Nanobody substitutions against an ANTAR domain-containing protein

The target was an ANTAR domain-containing protein from Intrasporangiaceae.

Target sequence: MEPHVVAGTSPRDGVDTVFGAADDTDDHLTPVETYLLEALERLDAAESRALQLEAALAHSRDIGAAIGILMALRRLTREEAFDDLRRASMARNVKLHLLALEVVETGSISRG

Starting nanobody, numbered sequentially along the chain: EVQLVESGGGLVQAGGSLRLSCVASGIILEYSLLAWYRQPPGNERDWVATIFSGFKFYADSVKGRFTVSRDNAKNTLYLQMNSLEPEDTATYYCWDDDNNIWGQGTLVTVSS

Modelled complex:
């Protein structure tokens, strides 16, 4: 279903929603229709935020673990371990959480 | 969609203070790794500070003078800059690791 014209504008101004001939379709939403559309938008936004949170938490855990691994294996302070990770990330133009994951999986920064 | 907008830059005399803000949208600050970088005129972009979870990391050149912080309720990252020196003159950018996204920058000029 494509968007369509309200009185005074075109549908894109603006093509179809709900069918057929070249007549103008009434764009007026009922209160129930408005409520349902708003509810669906809120649900979609909430799901997107939840997925974003899950990813951020996983990245945070990987970064923390990588710092700890580098501290132990290279006998570094927390600041030094972070600095090693940051420098490698910038030098390779690789997201820091992805480099952290490499450290978690291999125990090292493969180049850097 | 992730968006970062810096503000608070301006002209300040040496020894003075400024507070920069970076308003983030589309990310959850508490779990995100966020950083400040700066680009002095005619030079490469330099790392300034990072906040990650409860940890804060600083470049040696700014330790003791700059403080990074965040306000989760306002979804905002801050850089408090004290004891400013002419060498701190630069465009300051915030950066988000998860998406490798930079803000547009805010200019800080420190005069003698």
């Amino acid at each position: 279903m494509e968007p369509h014209v309200v009185a005074g504008t075109s549908p894109r101004d603006g093509v179809d929603t709900v069918f057929g001939a070249a007549d103008d379709t009434d764009d007026h939403l009922t209160p129930v229709e408005t409520y349902l559309l708003e509810a669906l938008e809120r649900l979609d936004a909430a799901e997107s935020r939840a997925l974003q949170l899950e990813a951020a938490l996983a990245h945070s855990r990987d970064i923390g673990a990588a710092i700890g691994i580098l501290m132990a294996l290279r006998r570094l302070t927390r600041e030094e371990a972070f600095d090693d990770l940051r420098r490698a990330s910038m030098a390779r133009n690789v997201k820091l959480h992805l480099l952290a994951l490499e450290v978690v999986e291999t125990g090292s920064i493969s180049r850097g | 969609e992730v968006q970062l907008v810096e503000s608070g830059g301006g002209l300040v005399q040496a020894g003075g203070s400024l507070r920069l803000s970076c308003v983030a949208s589309g990310i959850i600050l508490e779990y995100s790794l966020l950083a400040w970088y700066r680009q002095p005129p005619g030079n490469e972009r330099d790392w300034v500070a990072t906040i990650f979870s409860g940890f804060k990391f600083y470049a040696d050149s700014v330790k003791g003078r700059f403080t990074v912080s965040r306000d989760n309720a306002k979804n905002t990252l801050y850089l408090q800059m004290n004891s400013l020196e002419p060498e701190d003159t630069a465009t300051y950018y915030c950066w988000d690791d998860d998406n490798n996204i930079w803000g547009q920058g805010t200019l800080v000029t420190v005069s003698s």

Nothing was measured in a lab; every structure and outcome here was computed.

In step 1, Tyr31Phe + Ser53Leu + Gly54Asp + Phe55Met probably left binding about as tight as in the parent sequence (the best design so far, here the starting one). Like tyrosine, the binder's Phe31 in CDR1 lay against target Leu53, Ala56 and Leu57. In CDR2, Leu53 only grazed target Ser60, Asp54 made no lasting contact, and Met55 took over the contact with target Arg78. The binder's Phe52 lost target Ile67, but little else changed, and the set was not kept.

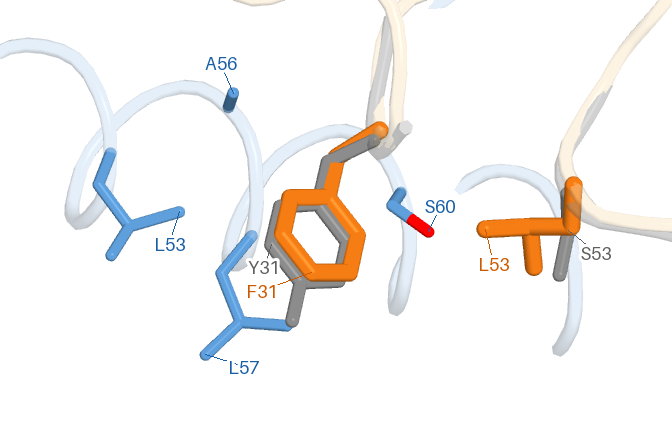
Tyr31Phe and Ser53Leu beside target Leu53, Ala56, Leu57 and Ser60, with old side chains gray, new ones orange and target residues blue. Here and below, any dashes link polar atoms that lie close in one sampled model; some don't hold up in repeat predictions, and the text doesn't count them.

Carrying Ile27Tyr + Tyr31Phe + Ser53Tyr + Asp97Leu in step 2, the binder formed a far weaker predicted interaction than the parent sequence. It could not be placed reliably on the target. Its Ile27 and Ser53 had been marginal, whereas Asp97 in CDR3 had hydrogen-bonded to the backbone of target Leu96 and to His97. A leucine side chain cannot do that, though no single substitution could be blamed from this step.

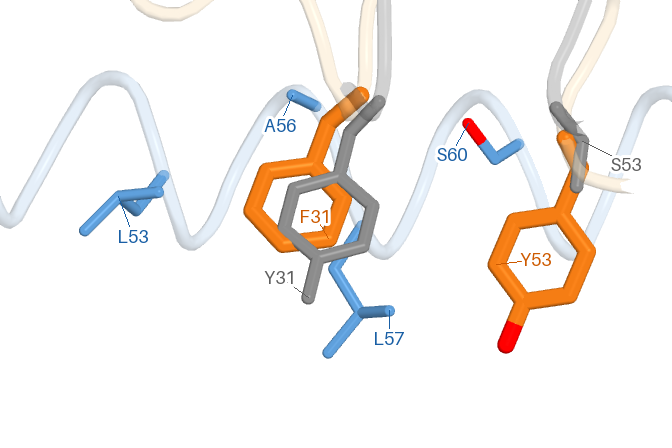
Tyr31Phe and Ser53Tyr near target Leu53, Ala56, Leu57 and Ser60.

In step 3, Thr50Met made predicted binding much weaker. The binder's Thr50, in CDR2, had rested against Phe82 on a target helix. With methionine no dependable complex emerged, perhaps because the longer side chain did not fit the space threonine had filled.

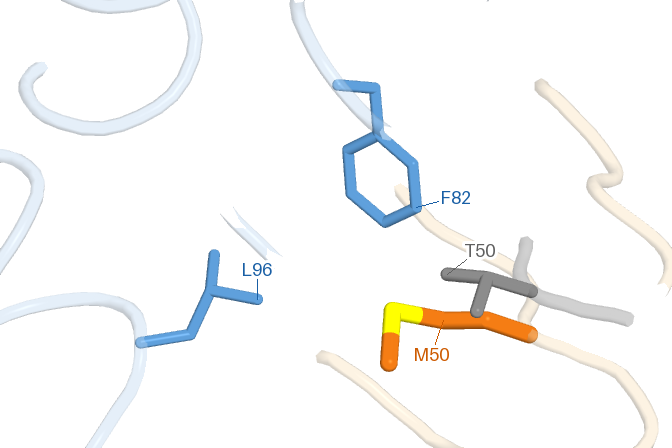
Thr50Met with target Phe82 and Leu96.

Carrying Asp97Val in step 4, the binder was severely impaired in predicted binding relative to the parent sequence. Its position on the target became uncertain. Valine offers a nonpolar surface but cannot replace the aspartate's hydrogen bonds to target Leu96 and His97. Made alone, this substitution suggested that the polar link to the target loop mattered, and that its loss could have sufficed to explain step 2.

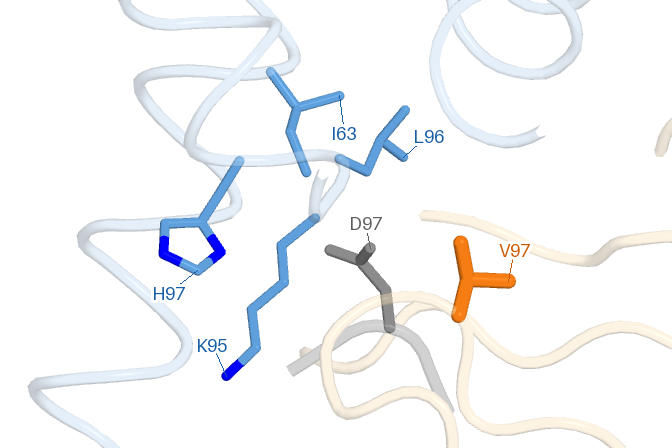
Asp97Val among target Ile63, Lys95, Leu96 and His97.

In step 5, Thr50Phe within the binding region strongly disfavored modelled binding. An aromatic ring can in principle stack with target Phe82, but no credible arrangement was found. As with methionine, a bulky side chain seemed a poor replacement for the compact threonine.

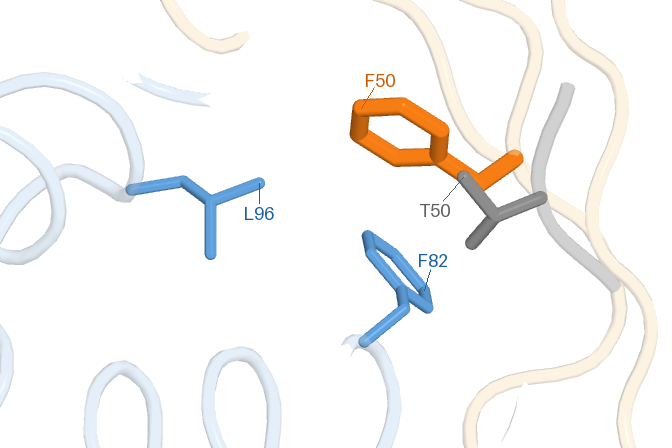
Thr50Phe next to target Phe82 and Leu96.

In step 6, Ile27Gln probably left the binder holding the target about as tightly as before. Ile27 in CDR1 had only brushed target Gln52, and glutamine made no persistent contact. The position appeared to contribute little, and the parent sequence stayed unchanged.

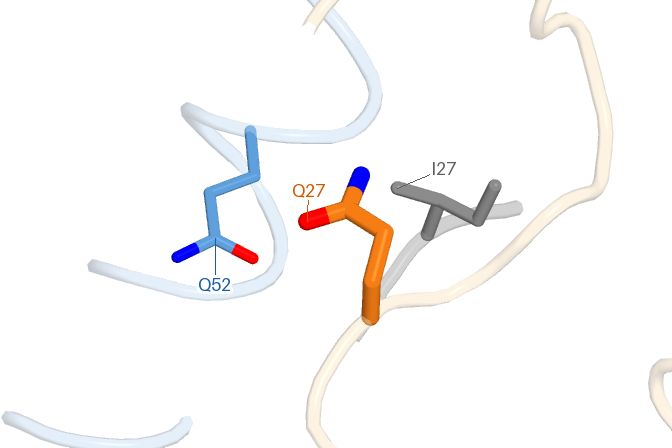
Ile27Gln near target Gln52.

With Ile27Ala + Phe52Leu + Phe57Thr + Asp98Ala in step 7, the computed interaction was far weaker than that of the parent sequence. No trustworthy pose remained. The binder's Phe52 had covered target Ser60, Ile63, Gly64 and Ile67, and its Phe57 had lain against target Arg78, Glu79 and Phe82. Its Asp98 had hydrogen-bonded to target His59 and, through the backbone, to Lys95. Shrinking both rings and removing a carboxylate plausibly cost too much interface, but their shares could not be separated.

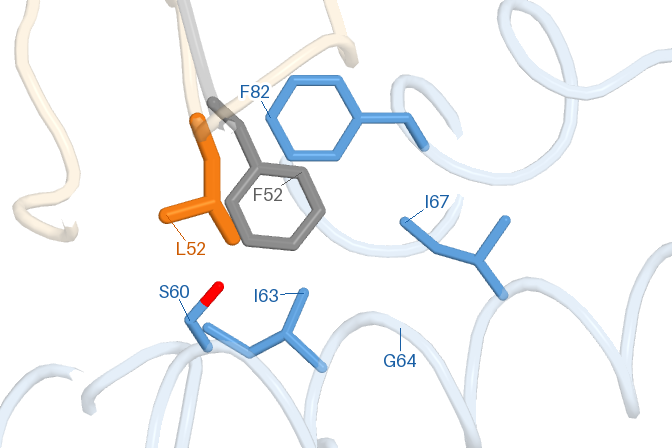
Phe52Leu with target Ser60, Ile63, Gly64, Ile67 and Phe82.

In step 8, Thr50Pro made computed binding much weaker, leaving no reliable placement. Proline is compact, so bulk alone could not account for every result beside target Phe82. It lacks both the hydroxyl and the backbone NH of threonine and may have distorted the binder's strand.

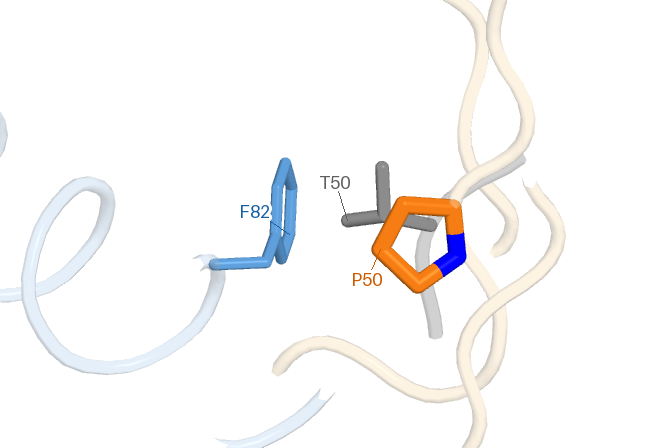
Thr50Pro beside target Phe82.

Carrying Leu33Arg in step 9, the binder was impaired in predicted binding compared with the parent sequence. Leu33 in CDR1 had touched target Ile63 and Leu96, and arginine retained only Leu96. The binder's Tyr31, Phe52 and Asp97 also lost packing with target Leu57, Ile67 and Leu96, respectively. A long, charged side chain probably suited this hydrophobic patch poorly and unsettled its neighbors.

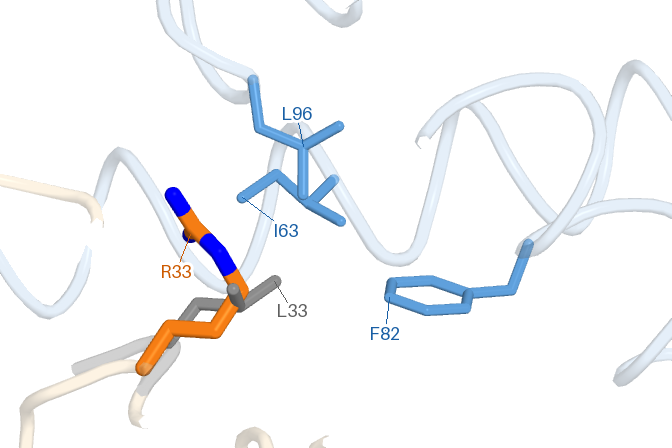
Leu33Arg among target Ile63, Phe82 and Leu96.

In step 10, Ser32Leu within CDR1 favored predicted binding. Serine had hardly reached target Ala56, while leucine settled against it, presumably covering more of the helix's nonpolar surface. The gain came despite the loss of the hydrogen bond from the binder's Asp97 to target His97, which suggested that this bond was dispensable. Leu32 entered the parent sequence.

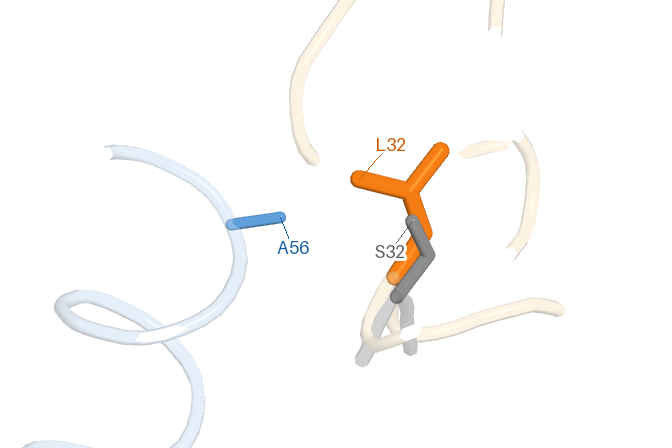
Ser32Leu next to target Ala56.

In step 11, Ser53Leu probably left the binder gripping the target more tightly. Where serine had skimmed target Ser60, leucine met target Ala56, and the pose shifted. The binder's Glu30 gained a salt bridge to target Arg49, its Tyr31 reached Gln52, and its framework Tyr37 hydrogen-bonded to Arg86. In exchange, the binder's Ile28 lost target Gln52 and Leu53, and its Tyr31 lost Leu57. The same substitution had brought no gain within the step 1 set, so its value may have depended on Leu32 or on the accompanying substitutions. It was carried forward.

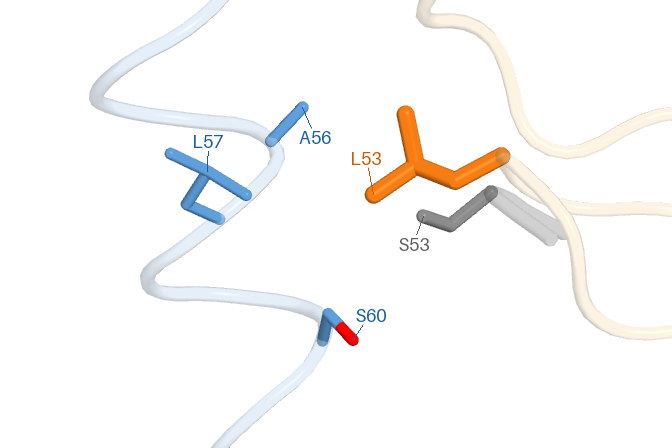
Ser53Leu with target Ala56, Leu57 and Ser60, the old binder overlaid on the new pose.

Carrying Phe55Met in step 12, the binder formed a predicted interaction that roughly matched that of the parent sequence. In the shifted pose Phe55 had only glanced off target Ser60, whereas the flexible methionine lay against Ser60 and Ile63. The binder's Leu53 gained target Leu57, but its Tyr31 lost Ala56. These changes may have offset one another, and the substitution was not kept.

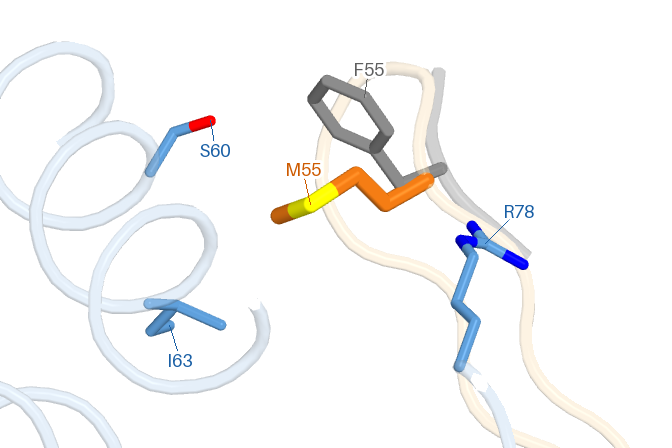
Phe55Met near target Ser60, Ile63 and Arg78.

In step 13, Ile28Thr + Glu30Ser + Tyr31Asp + Leu33Asn made predicted binding much weaker. The complex could no longer be modelled with confidence. The binder's Ile28 had touched target Arg49, Glu30 had paired with that arginine, Tyr31 had spanned Arg49, Gln52, Leu53 and Ala56, and Leu33 had met Leu96. Smaller polar residues throughout CDR1 likely stripped away both packing and the salt bridge, with no one cause isolated.

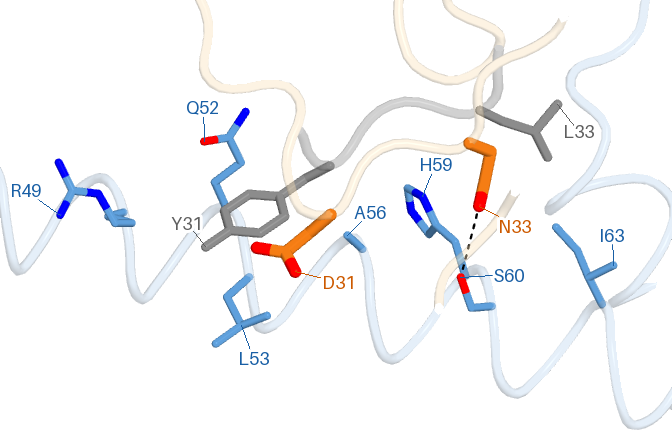
Tyr31Asp and Leu33Asn with target Arg49, Gln52, Leu53, Ala56, His59, Ser60 and Ile63.

Carrying Thr50Leu in step 14, the binder was greatly impaired in computed binding relative to the parent sequence. Leucine kept target Phe82 and added Arg86, but the pose moved. The binder's Ile28, Tyr31 and Phe52 picked up target Leu53, Leu57 and Phe82, respectively, while the Glu30 salt bridge, the Tyr37 hydrogen bond and the contact of Tyr31 with target Gln52 disappeared. Together with methionine, phenylalanine and proline, this suggested that the site needed threonine's particular shape or hydroxyl more than extra hydrophobic surface.

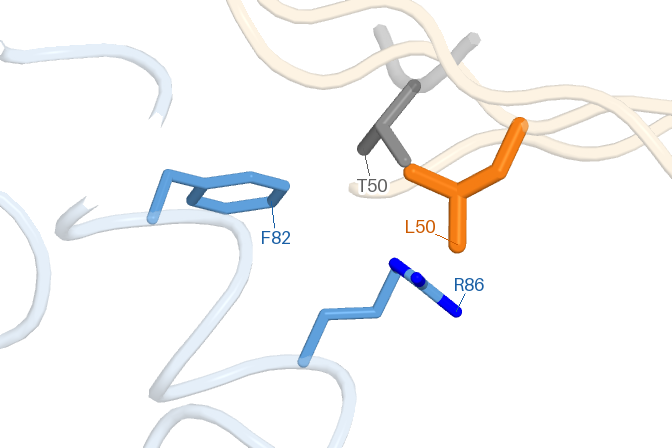
Thr50Leu beside target Phe82 and Arg86.

In step 15, Tyr31Phe + Gly54Asp + Phe55Met + Lys56Ile within the binding region favored predicted binding. The binder's Phe31 kept tyrosine's contacts with target Arg49, Gln52, Leu53 and Ala56, Asp54 had no stable partner, and Ile56 preserved lysine's backbone hydrogen bond to target Arg78. As in step 12, Met55 met target Ser60 and Ile63 and the binder's Leu53 reached Leu57, but this time position 31 held on to Ala56. Phe55Met alone had been neutral, and the contacts did not reveal which substitution was responsible. The whole set joined the parent sequence.

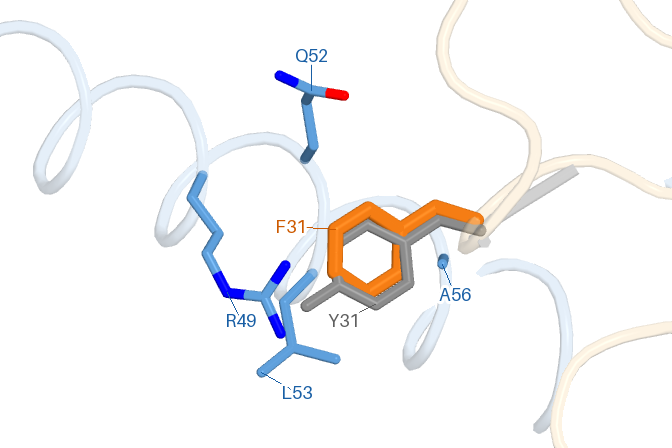
Tyr31Phe against target Arg49, Gln52, Leu53 and Ala56.

In step 16, Ile28Thr probably left binding about as tight as in the parent sequence. By then the binder's Ile28 had no consistent target contact, and threonine made none either. The position seemed to lie outside the working interface, and the substitution was not kept.

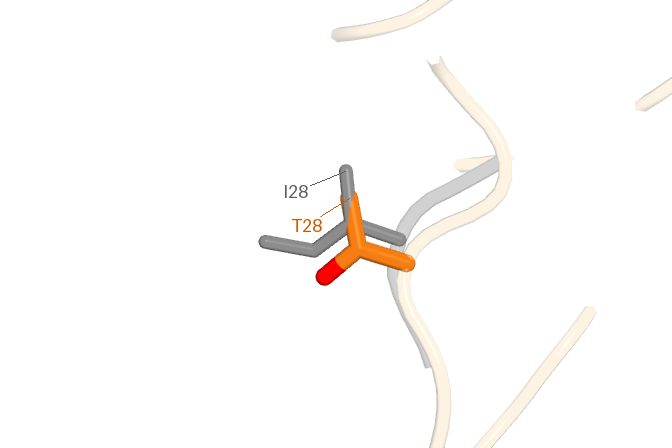
Ile28Thr, with no target residue close enough to be drawn.

The best design overall came from step 15 and carried Tyr31Phe + Ser32Leu + Ser53Leu + Gly54Asp + Phe55Met + Lys56Ile. It was predicted to bind far better than the starting nanobody, with a confidently modelled interface.

Final sequence: EVQLVESGGGLVQAGGSLRLSCVASGIILEFLLLAWYRQPPGNERDWVATIFLDMIFYADSVKGRFTVSRDNAKNTLYLQMNSLEPEDTATYYCWDDDNNIWGQGTLVTVSS

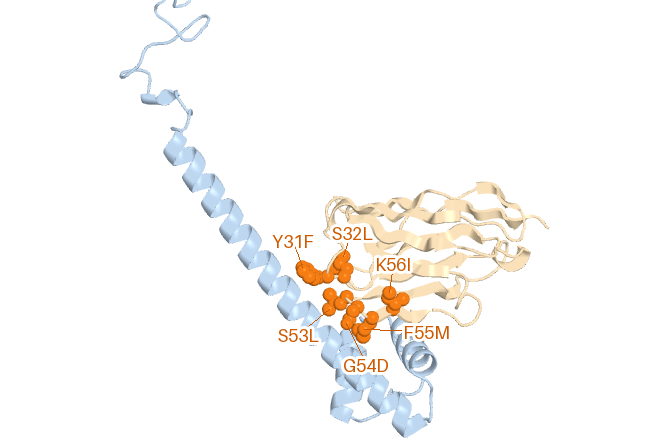
The whole final complex, with the target pale blue, the binder pale orange and side chains that differ from the start as orange spheres.

The predictions favored hydrophobic cover along the target helix from Arg49 to Ile63. This came from an aromatic ring at binder position 31, Phe52, leucine at 53 and Met55, although phenylalanine served about equally well at 55. Leucine was also favored at 32, even though its contact with target Ala56 was not evident in the final model. The binder's Leu33 supplied a nonpolar partner for target Leu96. Around target Phe82, the favored arrangement was Thr50 flanked by Trp47 and Phe57, while the binder's Tyr37, Trp95 and Trp102 covered target Met90.

The favored design also kept polar links. Binder Asp97 bonded to the backbone of target Leu96, and binder Asp98 and Ile56 made backbone hydrogen bonds with target Lys95 and Arg78. Binder Glu30, Lys63 and Tyr37 paired with target Arg49, Glu79 and Arg86, respectively, though none of these was tested alone. Binder positions 27 and 28 tolerated the single polar substitutions tried. The predictions argued against replacing Thr50, putting a nonpolar residue at 97 or arginine at 33, and against sets that shrank the CDR2 rings along with Asp98 or filled CDR1 with small polar residues.